# Reading a charged helix: an antibody Fv against a DUF1232 protein

A leucine sits on a helix where nearly every neighbor carries a charge: acids on one side, bases on the other. That greasy spot inside a ring of charge is the most distinctive feature of this site, and an antibody here has to satisfy both.

The target is a DUF1232 domain-containing protein from the Bacteroidota/Chlorobiota group. The binder is an antibody Fv, with a heavy chain (VH) and a light chain (VL). Every structure and binding effect described here is computed; none has been measured in a laboratory.

Target sequence: MGNYGRSEKDRQLTVDELTQGIAPEDEDEILDLVDRKLAERRRKHPIRTLLSDVGLLTRMVRDRTFSLAWSSRAVILGALLYFVLPTDATPDFLPVIGYLDDTVVLGIVIRRLSAEIDNYRLHLARR

Starting binder: VH: QVQLQQSGAELVRPGTSVKISCKASGYTNDYYSIGWVKQRPGHGLEWIGDISMKYGTTNYNEKFKGKATLTADTSSSTAYMQLSSLTSEDSAVYFCATHRYYRSYWGQGTTLTVSS VL: DIQMTQSSSSFSVSLGDRTTITCKASEDIEFWLAWFQQKPGNAPRLLISGGDKLATGVPSRFSGSGSGKDYTLSITSLQTEDVATYYCQQLYRSPWTFGGGTKLEIK

This is the structural model for those sequences.
Amino acid sequence: MGNYGRSEKDRQLTVDELTQGIAPEDEDEILDLVDRKLAERRRKHPIRTLLSDVGLLTRMVRDRTFSLAWSSRAVILGALLYFVLPTDATPDFLPVIGYLDDTVVLGIVIRRLSAEIDNYRLHLARR
Amino acid sequence: QVQLQQSGAELVRPGTSVKISCKASGYTNDYYSIGWVKQRPGHGLEWIGDISMKYGTTNYNEKFKGKATLTADTSSSTAYMQLSSLTSEDSAVYFCATHRYYRSYWGQGTTLTVSS
Amino acid sequence: DIQMTQSSSSFSVSLGDRTTITCKASEDIEFWLAWFQQKPGNAPRLLISGGDKLATGVPSRFSGSGSGKDYTLSITSLQTEDVATYYCQQLYRSPWTFGGGTKLEIK
């Protein structure tokens, strides 16, 4: 039997699963991997709107002047990790959800963190 | 800090099996994999396979399917590799290793000697 | 499978000199390449990850470069403790293959 009867709670659990296995000491390495992957995407595919979403999430995490709870940081780092990993490299902490496209994962995270993103845009406007 | 400790050297006869262990410490959770690497003199390093400690899922080099069997005991943070139907070609040093982003940790190695 | 080729099996180099070791992948591995140092009787030691990221505790005379298929490990001001065999490994796609190794010796 397939994924019959999935609910909104199941979607929230999938987003929360992005945070499992990510520790604060992983943050700098994940962000550096994002930089490396963006450089690769620019080399192969010069301009994509996907890159603006990755850039926004990366700036939110890197901005030391913006307060962001660990739970939110971990979700962002999980999505960014999903974006940077090669197609057949499977992180141990991510369940095999099938072959979700990284644009889908990023969209889910952006929707989940819409309040934090709004706060960050206000933070930038006040500078 | 992550450390991997392997079981001691093995001297075994052809046609038998052996099980080598690798105990991990220093990880704060179960979300990691333990890989296994074979090294014979003059043959460099060969990746055998890896196992997820959390999920028990395995990924094998096709070259070692049927030769190596990977298992894990998550409660003791210990991975195992069983080598079956041993021949002299299986005489080597075997390492366990784990990779996490830019970090890599290796066990000290287990020497296997298959001798008639 | 992705084949990793190290072009030289051994070098003899004078102390204090600069040397480079190359590694070529059969496919684009982006930046998913690690360099290891191994001395007899020991496990491999990570030197460089991600093609160019110096591992913690590794002297700054080691550096990595490259992208796509072609990667280089550089050692400046060679020291006696740098006598070892050097391996590359790709971490882009399973099986996680190694290069054949390059043995570095002192003249």

Residues are numbered sequentially along each chain. The leucine is target Leu33. Acids Asp26, Glu29 and Asp32 lie near it, as do Arg36 and Lys37. Farther along the chain come Asp88, Asp92 and Phe93. In the starting model, VH covers the acidic side and Phe93, while VL covers the basic side.

Each step below is tried on the working design, meaning the best one so far.

## The third heavy-chain loop over the acidic helix

Step 1 is VH Y101L. Tyr101 lies across target Asp26, Glu29, Ile30, Leu33 and Leu81. Binding was evaluated for Y101L, which is predicted to help, and the change is kept. Leu101 holds all of those neighbors and adds Phe93, which VH Arg100 now reaches too, though VH Ser33 loses its hydrogen bonds to Asp92. A likely reason is that leucine, with no hydroxyl, suits a patch containing Ile30, Leu33 and Leu81.

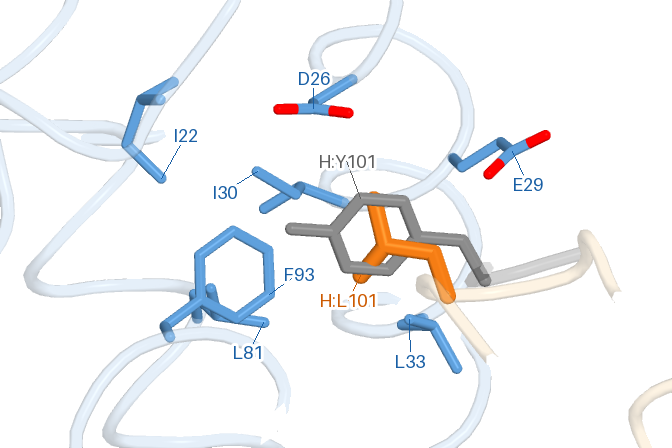
VH Y101L beside target Asp26, Glu29, Ile30, Leu33, Leu81 and Phe93, with the old side chain in gray, the new one in orange and the target's residues in blue. Throughout, dashed lines are the polar contacts of just the one model drawn; the text goes by what most predictions agree on, which may be fewer bonds.

Step 2 combines VH Y55L/R100G with VL D52I. Tyr55 hydrogen-bonds to target Glu17 and rests on Pro95. Arg100 forms a salt bridge with Asp26, bonds to the backbone of Gly21 and touches Phe93. VL Asp52 pairs with Arg36. The predicted effect on the binder's hold is much looser, so the working design stands. The model finds no reliable placement for the new side chains. Glycine has nothing to offer Asp26 and isoleucine cannot pair with Arg36, which may contribute, but the changes cannot be separated.

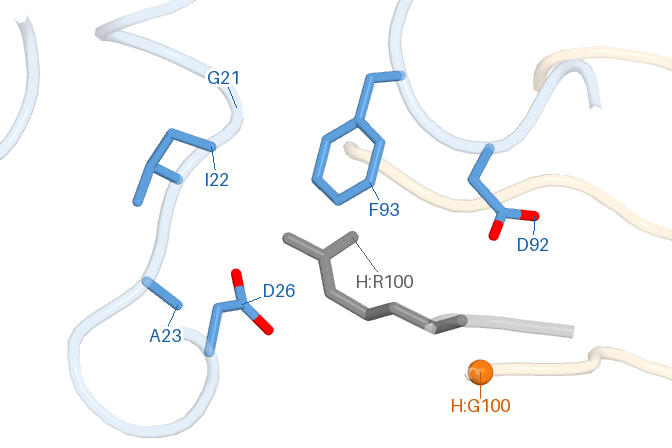
VH R100G, laid onto the earlier design's pose, near target Gly21, Asp26 and Phe93.

Step 3 is VH D50N/T57V/R100P. Asp50 and Thr57 have no lasting contact with the target, while Arg100 has the same roles as before. This combination is modelled as a far weaker binder and is dropped. Again the new side chains have no trustworthy position. Proline cannot replace arginine's polar links to Asp26 and Gly21, a plausible part of the loss, though the other two changes may matter as well.

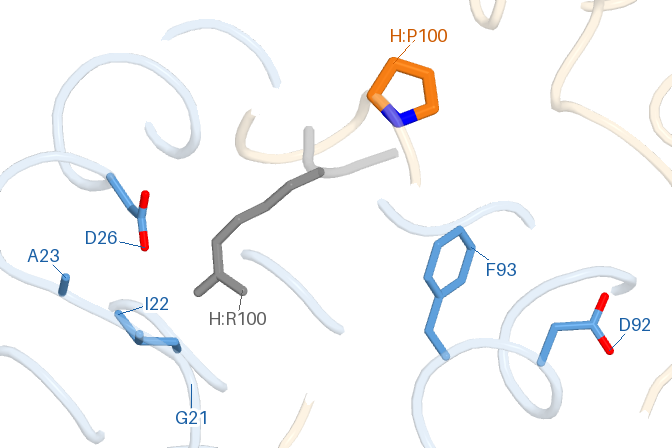
VH R100P near target Gly21, Asp26 and Phe93.

## The heavy chain around Asp92 and Phe93

Step 4 is VH S33Q/S52T/R100Y. Ser33 grazes target Pro91 and Asp92, Ser52 grazes Pro95, and Arg100 still links to Asp26 and Gly21. The combined variant is expected to bind more strongly than the working design, so all three changes are carried forward. Tyr100 hydrogen-bonds to Asp26 and lies against it and Leu81. Thr52 bonds to Asp92, while Gln33 touches that residue only lightly. VH Tyr55 shifts from Pro95 to Gln20, Asp92 and Phe93, and VL Arg93 lets go of Asp88. Tyrosine may suit position 100 because it pairs a polar group with a broad ring, but the gain belongs to the set.

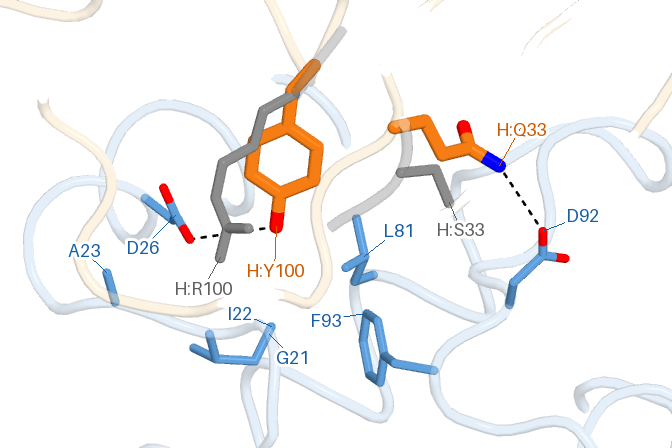
VH R100Y and S33Q near target Asp26, Leu81, Asp92 and Phe93.

Step 5 is VH R103Y, on its own. Arg103 forms salt bridges with target Glu25, Asp26 and Glu29, and also lies along Glu29. When R103Y is introduced into the working design, predicted binding is severely weakened, and Arg103 stays. Tyr103 has no dependable placement in the model. The likely reason is charge: tyrosine is neutral and cannot balance this cluster of acids.

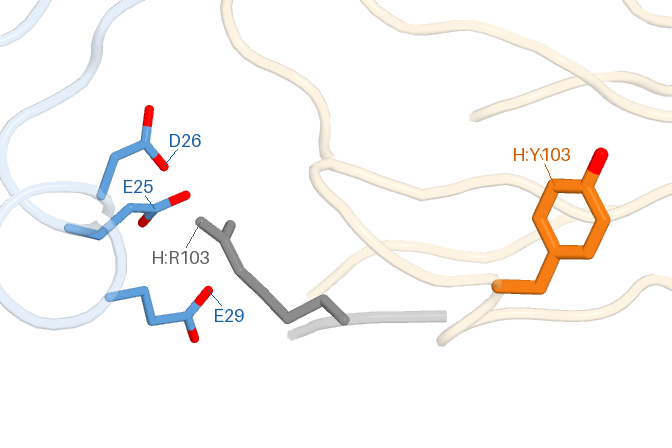
VH R103Y, laid onto the earlier design's pose, near target Glu25, Asp26 and Glu29.

## The light chain, from Asp88 to the basic side

Step 6 combines VH T57N with VL I29V/S94Y. Thr57 now hydrogen-bonds to target Asp92. VL Ile29 has no lasting contact. VL Ser94 sits against Asp88, with a backbone hydrogen bond to it. Introduced together, these changes give a predicted affinity that is improved, and they are carried forward. Tyr94 covers both Asp88 and Asp92 and hydrogen-bonds to Asp92. Asn57 only grazes Pro91 and Asp92, and Val29 still touches nothing steadily. Nearby, Gln33 settles on Phe93, Thr52 switches to the backbone of Asp92, and Asp50 comes awkwardly close to that acid. Tyrosine's larger, still polar side chain may explain the gain, though no variant tests it alone.

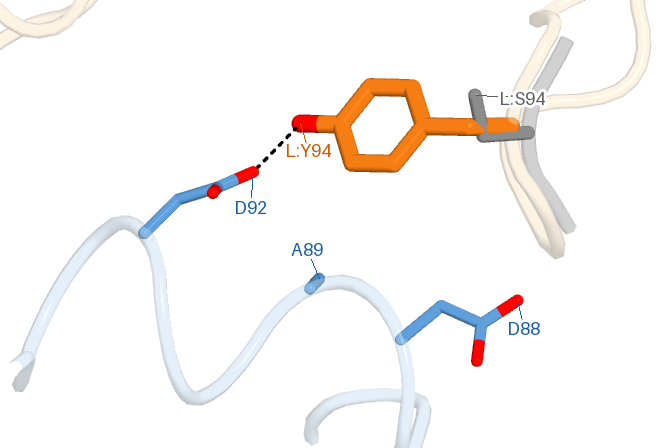
VL S94Y near target Asp88, Ala89 and Asp92.

Step 7 is VL F31Y, a single added hydroxyl. Phe31 lies over target Leu33, Arg36, Lys37 and Glu40. Binding was evaluated for F31Y, which is predicted to hurt it badly, so Phe31 stays. Tyr31 gains a hydrogen bond to the backbone of Lys37 but loses Leu33 and no longer packs against Lys37. Around Phe93, VH Tyr31 moves in as Gln33 moves out, and VL Tyr94 leaves Asp92. The new hydrogen bond probably fails to repay the lost greasy contact.

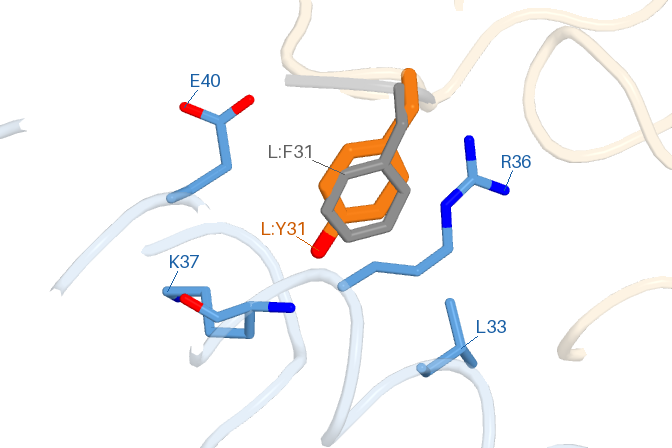
VL F31Y near target Leu33, Arg36, Lys37 and Glu40.

Step 8 is VL D28R. Asp28 forms a salt bridge with target Lys44, despite lying close to the like-charged Glu40. The predicted effect on the binder's hold is much looser, and the change is rejected. Arg28 now faces Arg43 and Lys44, positive against positive, and that repulsion is the simplest explanation. Contacts around Asp92 and Phe93 also rearrange, with VH Asn59 losing its hydrogen bond to Asp92.

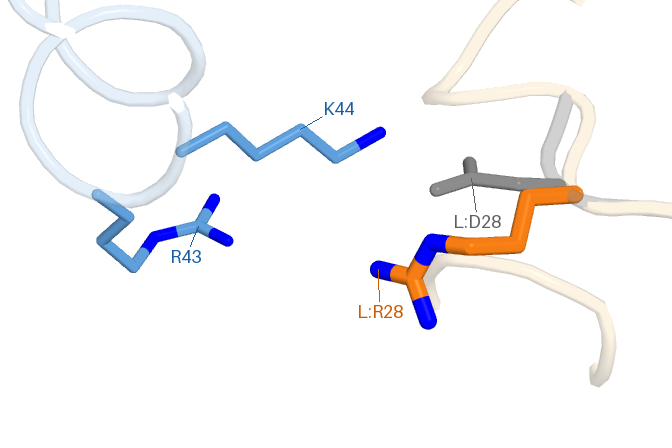
VL D28R near target Arg43 and Lys44.

## Both chains across the site

Step 9 is VH Q33S/Y100R with VL F31G. Gln33 rests on target Phe93. Tyr100 hydrogen-bonds to Asp26 and covers it and Phe93. VL Phe31 spans Leu33 to Glu40. The combination is computed to be a far weaker binder, so none of it is kept. Arg100 regains its salt bridge with Asp26 and its link to Gly21, but Ser33 barely meets Asp92 and Gly31 only brushes Arg36. Glycine has no side chain to cover Leu33, a probable contributor, although the shares cannot be divided.

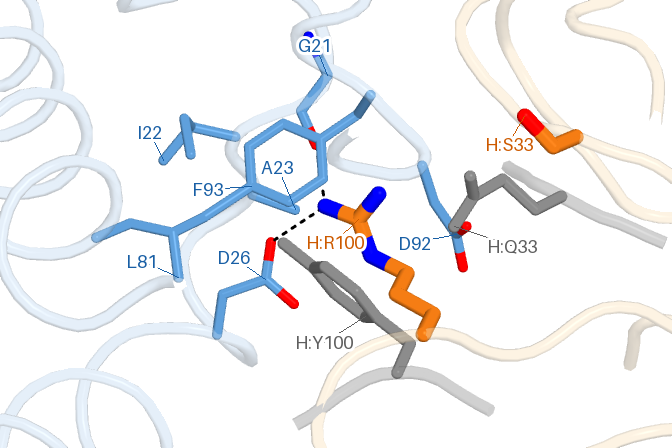
VH Y100R and Q33S near target Gly21, Asp26, Asp92 and Phe93.

Step 10 is VH T52S/Y55F with VL K53E. Thr52 hydrogen-bonds to the backbone of target Asp92. Tyr55 hydrogen-bonds to Gln20 and lies on Pro95. VL Lys53 forms a salt bridge with Asp32, though it also sits near Arg36. This variant is expected to bind far more weakly than the working design, which remains in place. The new side chains cannot be placed with confidence. Phenylalanine cannot make tyrosine's hydrogen bond, and glutamate would set an acid near Asp32; either could contribute.

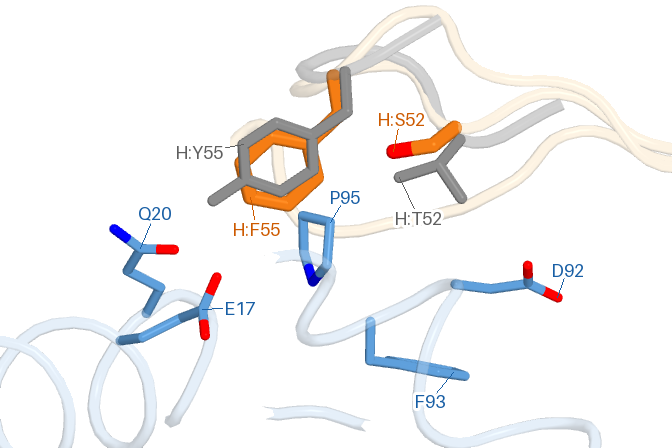
VH Y55F and T52S, laid onto the earlier design's pose, near target Gln20, Asp92, Phe93 and Pro95.

Step 11 is VH Y102W with VL E30D/K53H. Tyr102 lies against target Glu29, Asp32 and Leu33, with a hydrogen bond to Asp32 and a backbone one to Glu29. VL Glu30 bridges to Lys37 and Lys44, and Lys53 pairs with Asp32. With these changes introduced, predicted binding is severely weakened, and the old residues remain. The model gives no clear position for the replacements. Tryptophan is bulkier than tyrosine and aspartate is shorter than glutamate, so poor fit is a reasonable guess, not an isolated cause.

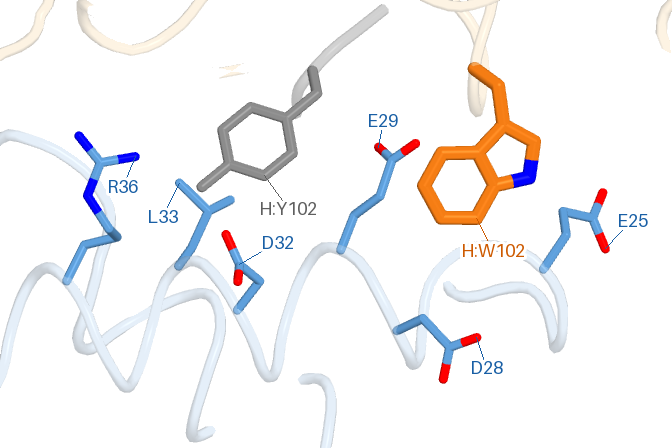
VH Y102W, laid onto the earlier design's pose, near target Glu29, Asp32 and Leu33.

Step 12 is VH N29V with VL F31D/Y92R. Asn29 only grazes target Gly21, Phe31 holds its place over Leu33 and the basic residues, and VL Tyr92 rests on Pro86. Introduced together, the changes give a predicted affinity that is badly compromised, and they are discarded. Arg92 still reaches Pro86, but Asp31 merely grazes Arg36 and Val29 touches nothing steadily. VH Gln33 also leaves Phe93. A charged aspartate is a poor cover for Leu33, which may be part of the problem.

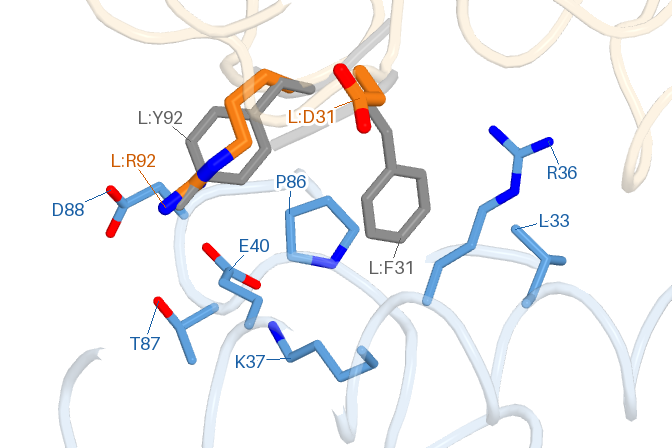
VL F31D and Y92R near target Leu33, Arg36, Lys37, Glu40 and Pro86.

Step 13 is VH Q33S/H99A with VL E30D. Gln33 rests on target Phe93, His99 has no lasting contact, and VL Glu30 bridges to Lys37 and Lys44. Binding was evaluated for this set, which is predicted to hurt it badly, so the working design is unchanged. No new side chain has a reliable position. Aspartate keeps glutamate's charge but is shorter, which could weaken its reach to the lysines; the contacts cannot say how much each change matters.

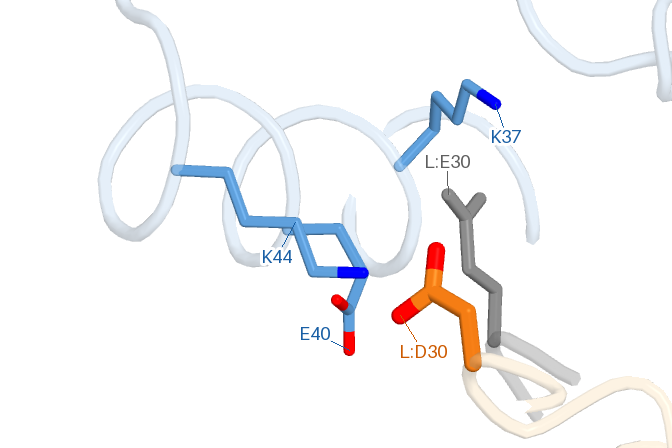
VL E30D, laid onto the earlier design's pose, near target Lys37, Glu40 and Lys44.

## Back to the central leucine

Step 14 is VH L101Y, which restores the starting residue in the current setting. Leu101 packs against target Asp26, Glu29, Ile30 and Leu33. The predicted effect on the binder's hold is much looser, and Leu101 stays. Tyr101 has no confident placement here. As in step 1, the likely reason is that a larger, more polar side chain suits this greasy patch less well.

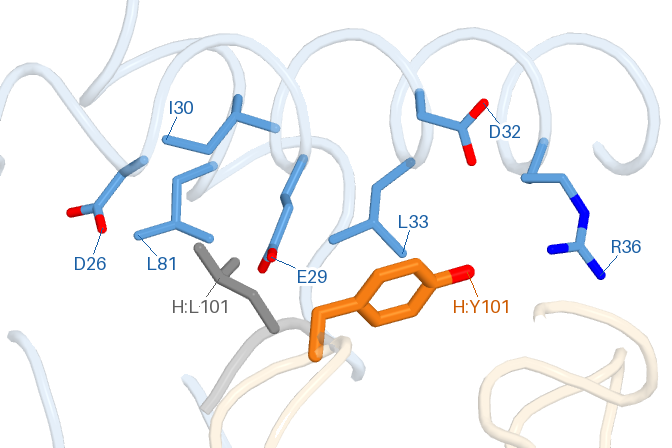
VH L101Y, laid onto the earlier design's pose, near target Asp26, Glu29, Ile30 and Leu33.

Step 15 is VH Y31D with VL E30D/F31L. VH Tyr31 lies on target Gln20 and Gly21, VL Glu30 bridges to Lys37 and Lys44, and VL Phe31 covers Leu33, Arg36, Lys37 and Glu40. The combination is modelled as a far weaker binder and is not adopted. The replacements have no settled position. Leucine is greasy but lacks phenylalanine's flat ring, so lost aromatic cover may play a part alongside the other two changes.

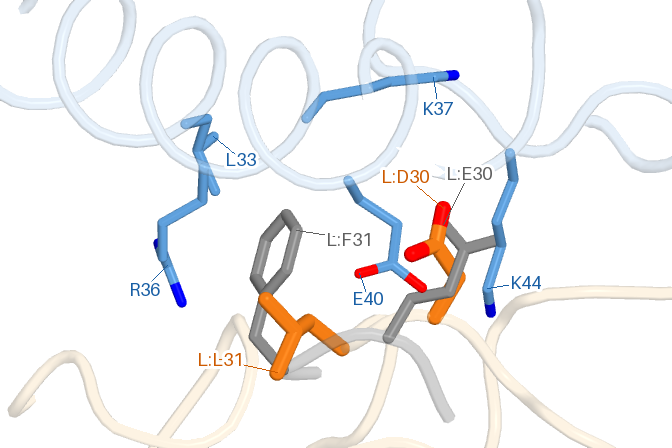
VL F31L and E30D near target Leu33, Arg36, Lys37, Glu40 and Lys44.

## The design that remains

The overall best is the working design from step 6. It carries VH S33Q/S52T/T57N/R100Y/Y101L and VL I29V/S94Y. It is predicted to bind far better than the start, with moderate confidence in the modelled interface.

Final binder: VH: QVQLQQSGAELVRPGTSVKISCKASGYTNDYYQIGWVKQRPGHGLEWIGDITMKYGNTNYNEKFKGKATLTADTSSSTAYMQLSSLTSEDSAVYFCATHYLYRSYWGQGTTLTVSS VL: DIQMTQSSSSFSVSLGDRTTITCKASEDVEFWLAWFQQKPGNAPRLLISGGDKLATGVPSRFSGSGSGKDYTLSITSLQTEDVATYYCQQLYRYPWTFGGGTKLEIK

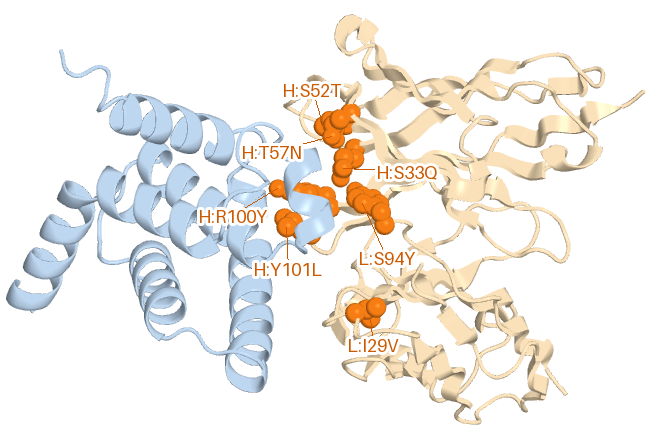
The whole final complex, with the target in pale blue, the binder in pale orange and the side chains that differ from the start as orange spheres.

## What this target wants from a binder

The predictions favor a greasy center. At VH 101, leucine beats tyrosine in both directions tested. At VL 31, phenylalanine is preferred: adding only a hydroxyl is costly, and glycine, aspartate and leucine all appear in failed combinations.

Around that center, they favor matched charge. VH 103 calls for a positive side chain against Glu25, Asp26 and Glu29, and arginine clearly outperforms tyrosine. VL 28 should stay negative near Arg43 and Lys44. Glutamate at VL 30, aspartate at VL 52 and lysine at VL 53 also make sensible charge pairs, but their replacements were only tried in groups.

Near Asp26, Asp88, Asp92 and Phe93, the predictions lean toward polar side chains with some surface: tyrosine at VH 100 and VL 94, glutamine at VH 33 and threonine at VH 52. These arrived in groups, so their separate worth is unknown. Tyrosine at VH 55 and VH 102 also looks worth keeping, with the same caution.

What to avoid is positive charge facing Arg43 and Lys44, loss of the positive charge beside the acidic cluster, and anything that uncovers Leu33. One more caution: a new hydrogen bond or salt bridge did not guarantee a better prediction when other contacts changed with it.